The target is an EfeO-type cupredoxin-like domain-containing protein from a Chloroflexota bacterium, and the sequence used here may be a single domain of it.

Target sequence: MVVGNAPAATASPTPAPKEAVDVELNVAMGDDFFEPKDLTVPAGKKFRINLTNNGQHVHDLRITGPDLEFDTTDDLKSTPQSEKAGQTGELVGTIDKPGAYPFKCDFQPAQMTGTITVQ

The starting design, a 67-residue minibinder: RIKYAGGLKFLVEDEGNLKIFIVGEENPIAIWVPEDRLLVIIINGEQLVIDLNDRQLEALKELERSV

Backbone model:
Amino acid sequence: MVVGNAPAATASPTPAPKEAVDVELNVAMGDDFFEPKDLTVPAGKKFRINLTNNGQHVHDLRITGPDLEFDTTDDLKSTPQSEKAGQTGELVGTIDKPGAYPFKCDFQPAQMTGTITVQ
Amino acid sequence: RIKYAGGLKFLVEDEGNLKIFIVGEENPIAIWVPEDRLLVIIINGEQLVIDLNDRQLEALKELERSV
């Protein structure tokens, strides 16, 4: 009796190694939303948010720094600083102080927001 | 850095990006991202995306220095 198929996985080229982090998260961006928009990371641990722009608009992801205010020098920003339709990006960072930190898209901040809880 | 002029708010962040808002509006009407060579104009929820050439990028850098 043969149970299931063993798929012949076509090997893709192994991507170049990324900087090591303690936590990885995946966030999709659409026009104009984050999915998911509620994230949790442990305090003091290095994290990566992998970003994929599935929408048609340019988007990014910006997290407030410890002062809980956007557009200050301690904000964390995605790289590249803009993701066009179909592009991917990332945000790598560490937040030491527990709390709820808003994040937003700089291009549509009124609609496109989320929260990262650090605990 | 923030400058107000003619009902507009010009915001320059430390990484050199420039955002332009109509005062009182939360969404910007323009964002310059020089590192990505990108100018995005945002009108009524639509985006015009402009890839900058070298001359346009230098003009943007001069503008953001004036803020």

The site consists mostly of loops. On the target, it takes in H57 and V58, the stretch from D106 to Q111, the segment from P80 to K84, and a charged patch that includes R62, D71, D75 and K77. All structures and binding changes described here are computational predictions, not observations.

Each step makes one or more substitutions in the binder and compares the variant with the parent sequence, the best design up to that point. Only a predicted improvement is carried forward.

## Step 1: N27S+D51W

The N27S+D51W variant's affinity is estimated to be far lower than that of the parent sequence. The binder's loop residue N27 rests against target Q108 and hydrogen-bonds to target Q111 and the A110 backbone, whereas the shorter serine makes neither bond. On strand 6, tryptophan replaces a salt bridge to target K84 with simple packing. Either change could contribute.

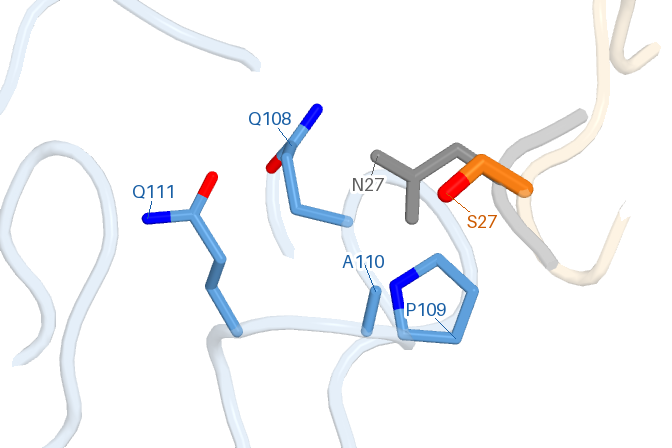
N27S beside target Q108, P109, A110 and Q111, with the old side chain in gray, the new one in orange and target residues in blue. Dashes in these pictures mark polar contacts in a single prediction; some don't hold up in repeat predictions, and the text doesn't count them.

## Step 2: E35P

There is reason to expect that E35P makes binding neither stronger nor weaker. Proline gives up this loop position's hydrogen bond to target Q81, while binder E15 picks one up. The original bond appears replaceable.

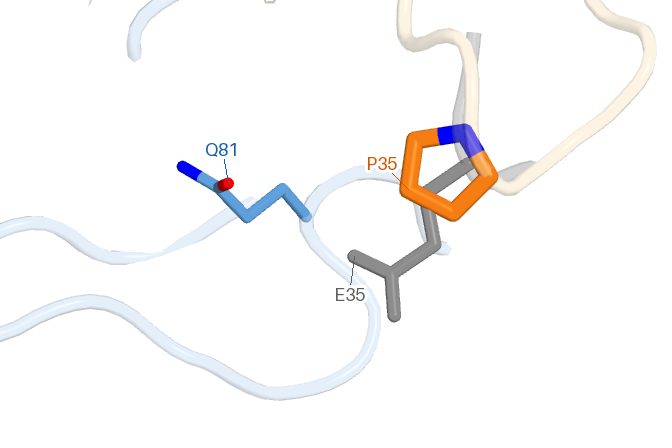
E35P with target Q81.

## Step 3: E13R+N27S

The predicted outcome for E13R+N27S, relative to the parent sequence, is a large loss. On strand 2, E13 forms salt bridges with target R62 and K77. Arginine forfeits both and brings a positive charge near R62. S27 has no lasting contact with the target, so two sets of polar interactions disappear together.

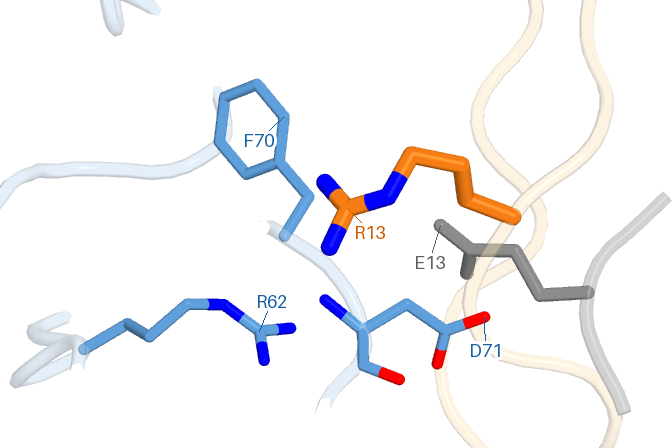
E13R with target R62, F70 and D71, the old binder superimposed on the new pose.

## Step 4: I31F

The model places I31F below the parent sequence. Both side chains lie against target D106 and F107 from strand 4, but binder E15 loses contacts with target R62 and K77. The larger ring may crowd this spot and disturb the fit elsewhere.

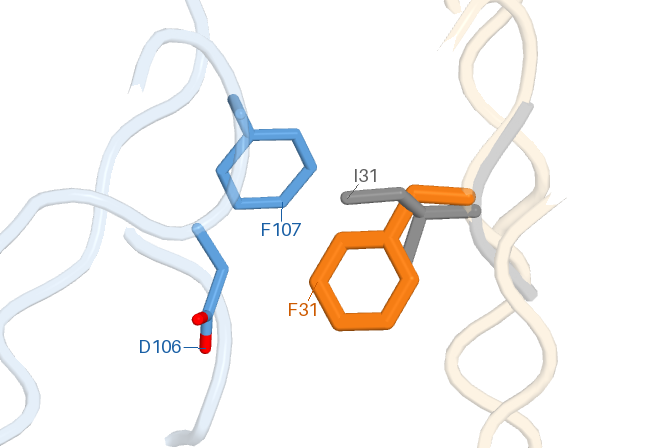
I31F with target D106 and F107.

## Step 5: E13R+D51E

Little effect on affinity is expected from E13R+D51E. This time R13 forms salt bridges with target D71 and D75, while E51 loses the bridge to target K84. The mixed charges around binder position 13 seem able to accommodate either sign, though opposing effects of the two substitutions could also cancel.

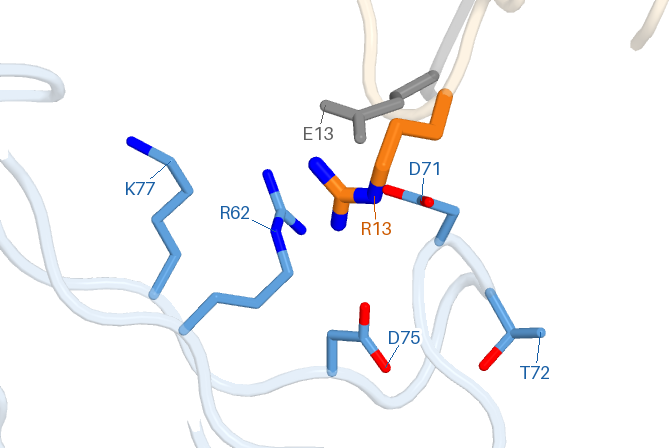
E13R with target R62, D71, T72, D75 and K77.

## Step 6: N27H

N27H produces weaker binding in the model. Histidine settles against target P109 and loses the hydrogen bonds to the A110 backbone and Q111. Polarity alone is evidently insufficient, and the reach and geometry of the asparagine amide probably matter.

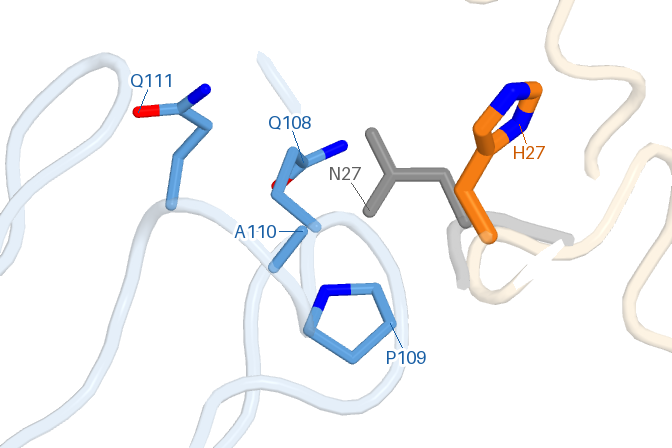
N27H with target Q108 through Q111.

## Step 7: Q47S

The Q47S variant's affinity is estimated to be far below that of the parent sequence. From strand 6, Q47 packs against target H57 and V58 and hydrogen-bonds to the V58 backbone. Serine only grazes H57, apparently too short to supply either the packing or the bond.

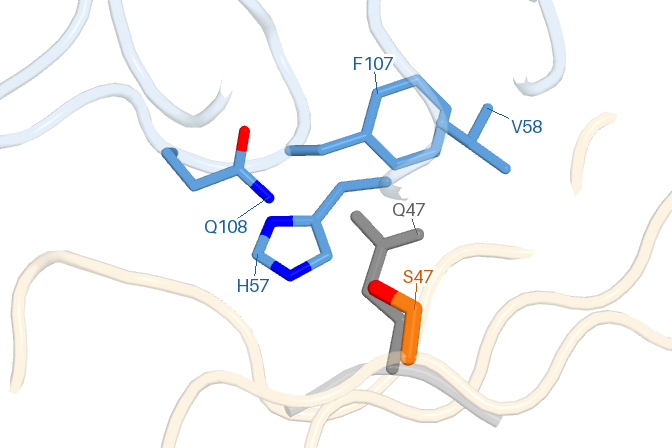
Q47S with target H57, V58, F107 and Q108.

## Step 8: L38N+G45D

L38N+G45D is expected to leave binding about as strong as before. On strand 5, asparagine gives up most of leucine's contact with target K84, while loop residue D45 stays at the fringe, near target H57 and Q111. A new salt bridge from binder D36 to target K84 may offset contacts lost elsewhere.

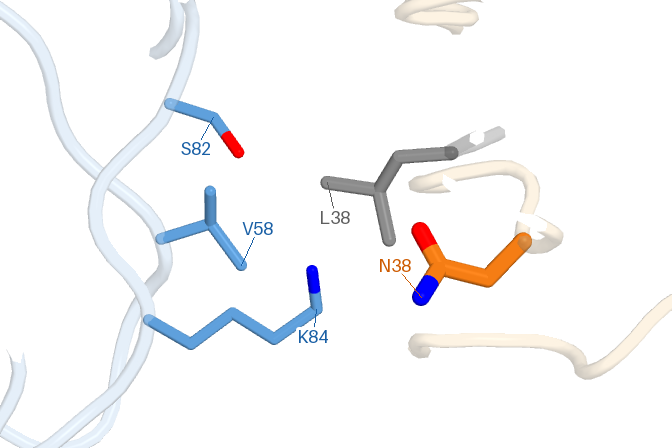
L38N with target V58, S82 and K84.

## Step 9: N27S

For N27S alone, the computed outcome is a loss. Serine leans on target P109 without bonding to A110 or Q111. The substitution is therefore costly by itself, although the larger drops in steps 1 and 3 suggest that its partners added to the cost there.

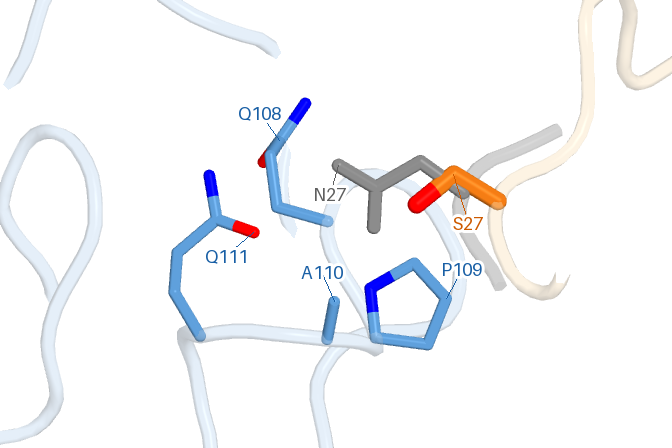
N27S with target Q108 through Q111.

## Step 10: L11Q+E35R

The prediction puts L11Q+E35R level with the parent sequence. On strand 2, glutamine turns leucine's packing against target D71 into a hydrogen bond, while R35 loses the bond to target Q81. This may be an even trade, and position 35 again seems tolerant.

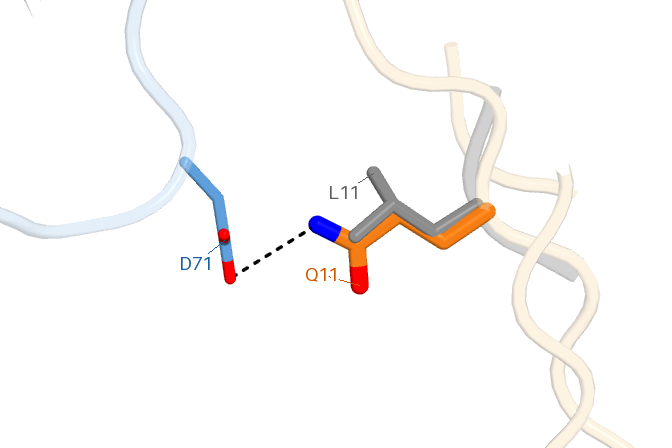
L11Q with target D71.

## Step 11: E13N+Q47E

The expected effect of E13N+Q47E on affinity is negligible. N13 exchanges its salt bridges for a hydrogen bond to target D71. E47 retains contact with target H57 and the bond to the V58 backbone, and adds a bond to target Q108. Glutamate shares glutamine's length and can likewise accept a hydrogen bond, which plausibly explains why it fits.

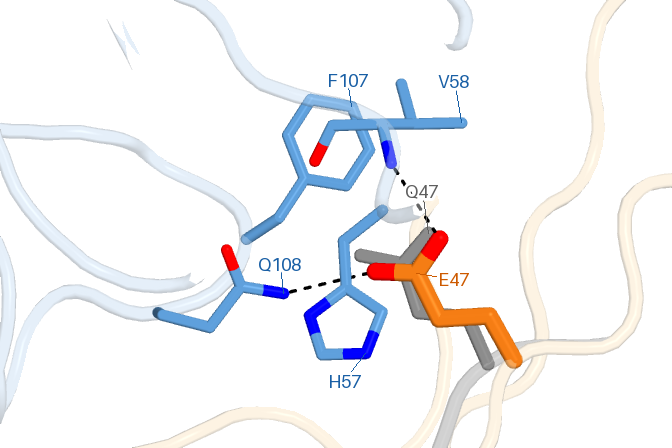
Q47E with target H57, V58, F107 and Q108.

## Step 12: K19S+N27Y

K19S+N27Y produces much weaker predicted binding. On strand 3, K19 forms salt bridges with target D71 and D106, and serine reaches neither. Y27 lies against target Q108, A110 and Q111 but makes no hydrogen bonds to them. Packing seems a poor replacement for those bonds, although the cost cannot be divided between the substitutions.

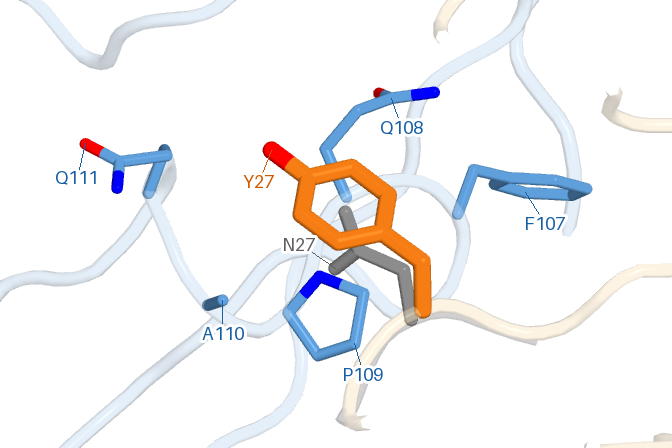
N27Y with target F107 through Q111.

## Step 13: L38N+V49F

The L38N+V49F variant's affinity is estimated to be lower than that of the parent sequence. N38 again only brushes target K84, and F49 on strand 6 meets target V58 as valine does. Since L38N is tolerated in step 8, the bulky phenylalanine is the likelier cause, but it is not tested alone.

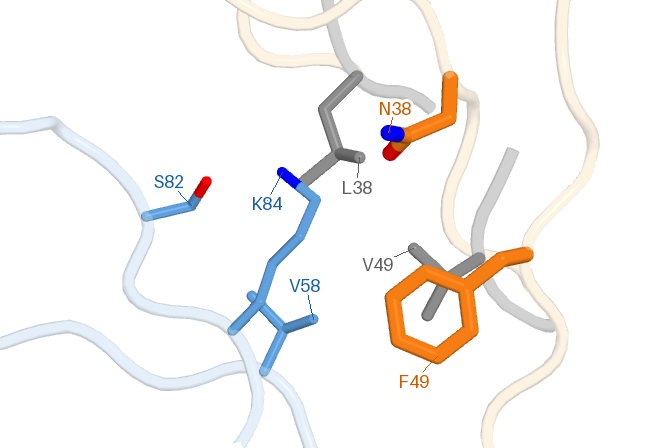
L38N+V49F with target V58, S82 and K84.

## Step 14: D36E

There is reason to expect that D36E leaves binding essentially unchanged. The longer glutamate loses aspartate's hydrogen bonds to the side chain and backbone of target S82, and only skims that loop. These bonds may contribute little, as is common where water competes for polar groups.

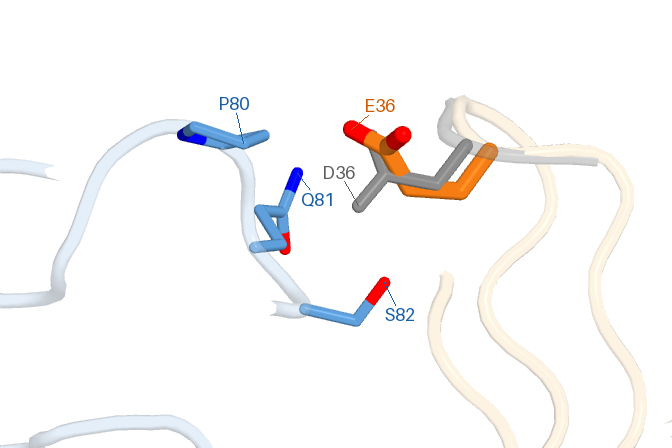
D36E with target P80, Q81 and S82.

## Step 15: Q47L

The predicted outcome for Q47L is a large loss. Leucine packs against target H57, F107 and Q108 but cannot hydrogen-bond to the V58 backbone, and the binder shifts on the target. Serine and leucine both lose this bond while glutamate retains it, which points to the bond as an anchor.

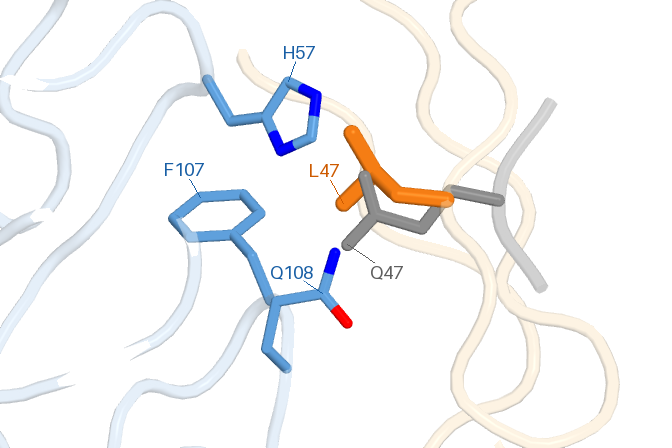
Q47L with target H57, F107 and Q108, the old binder superimposed on the new pose.

## Step 16: D14N

The model places D14N above the parent sequence, and the variant becomes the new parent. This loop residue trades packing against target T73 for a faint contact with target D74, and binder L11 loses contact with target D71. These contacts do not explain the gain. One possibility is that removing a negative charge eases repulsion from target D71, D74 and D75.

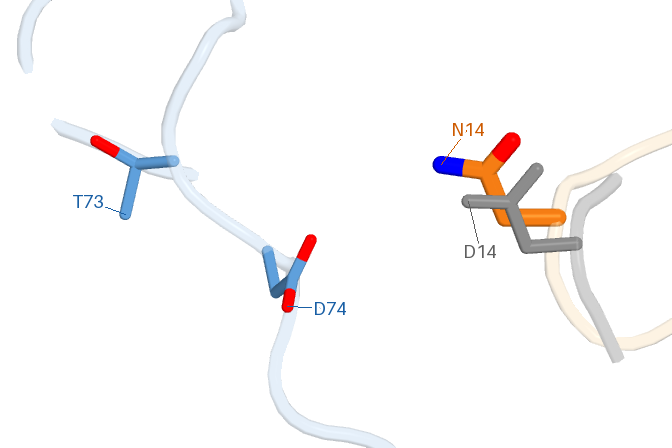
D14N with target T73 and D74.

## Step 17: E15D+G45S

The expected effect of E15D+G45S on affinity is detrimental. In its loop, the shorter D15 keeps a salt bridge to target R62 but loses target K77 and sits near the like-charged target D106. S45 preserves the backbone hydrogen bond that G45 makes to target H57 in the current parent. The contacts suggest position 15 as the cause, without isolating it.

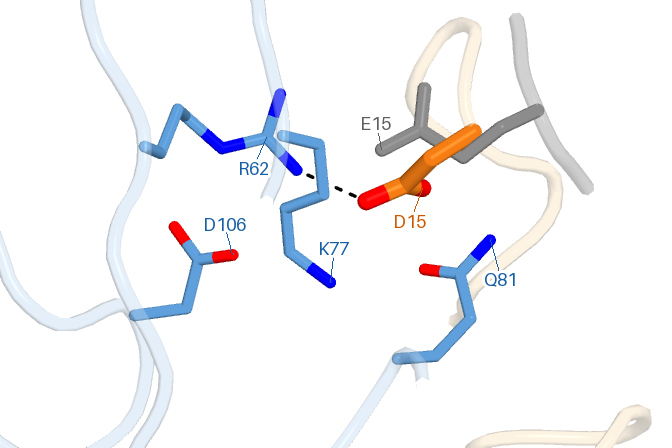
E15D with target R62, K77, Q81 and D106.

## Step 18: I31V+W32F

I31V+W32F produces tighter predicted binding, and both substitutions enter the parent sequence. V31 stays against target F107 but no longer touches target D106, and binder L11 regains contact with target D71. Neither residue at position 32 has a lasting target contact. A smaller side chain at 31 may ease the fit, consistent with the loss for I31F, but W32F could also act through the binder's own structure.

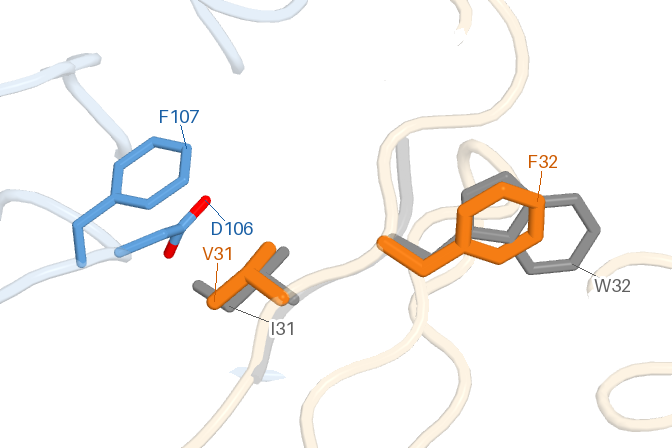
I31V+W32F with target D106 and F107.

## Step 19: E13Q+N27D

The E13Q+N27D variant's affinity is estimated to be far lower than that of the parent sequence. Q13 loses the salt bridge to target R62 and makes no lasting contact. D27 keeps the hydrogen bond to the target A110 backbone but loses the one to Q111, perhaps because a carboxylate cannot donate as an amide does. Both substitutions may contribute.

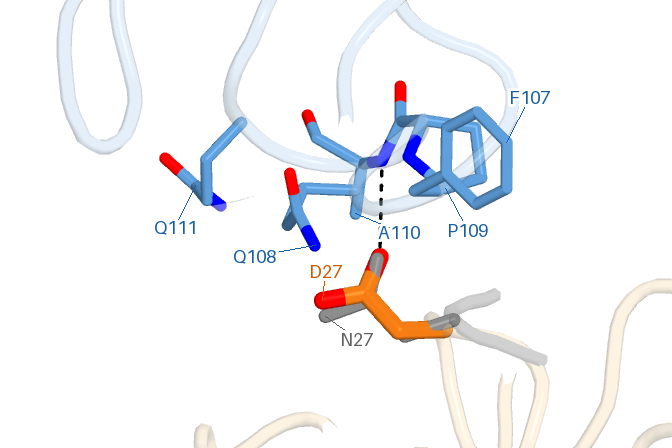
N27D with target F107 through Q111.

## What the target wants from a binder

The best design carries D14N+I31V+W32F. It is predicted to bind far better than the starting design, and its interface is modelled with confidence.

Final sequence: RIKYAGGLKFLVENEGNLKIFIVGEENPIAVFVPEDRLLVIIINGEQLVIDLNDRQLEALKELERSV

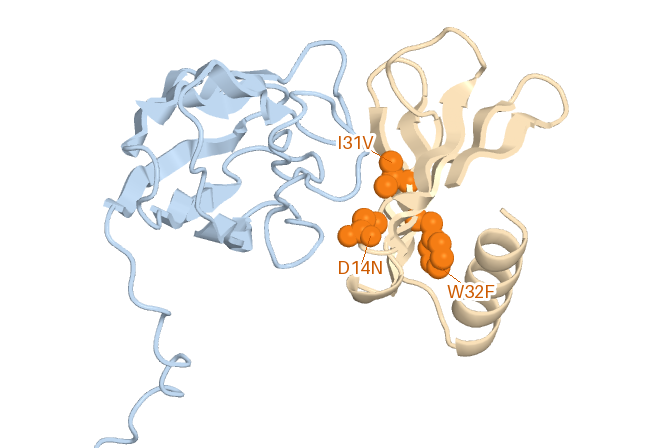
The final complex, with the target in pale blue, the binder in pale orange and the side chains that differ from the start as orange spheres.

The predictions favor keeping two polar anchors on the binder. Position 27 needs asparagine, which bonds to target Q111 and the A110 backbone, and every variant that replaces it fares worse. Position 47 needs a long hydrogen-bond acceptor that reaches the target V58 backbone, either glutamine or possibly glutamate. Short or purely hydrophobic side chains are best avoided there.

Between these anchors, binder P28, V31, V40, I42 and V49 cover target F107 and V58. The predictions favor modest nonpolar side chains here and argue against phenylalanine at 31 and, less certainly, at 49.

At the target's charged patch, the predictions favor neutral asparagine over aspartate at binder position 14. They also support retaining the long, charged E15 and K19, although neither is changed alone. Binder positions 11, 13, 35, 36, 38 and 51 each accept a substitution in at least one variant without a predicted gain or loss, so they appear to offer more freedom than the anchors.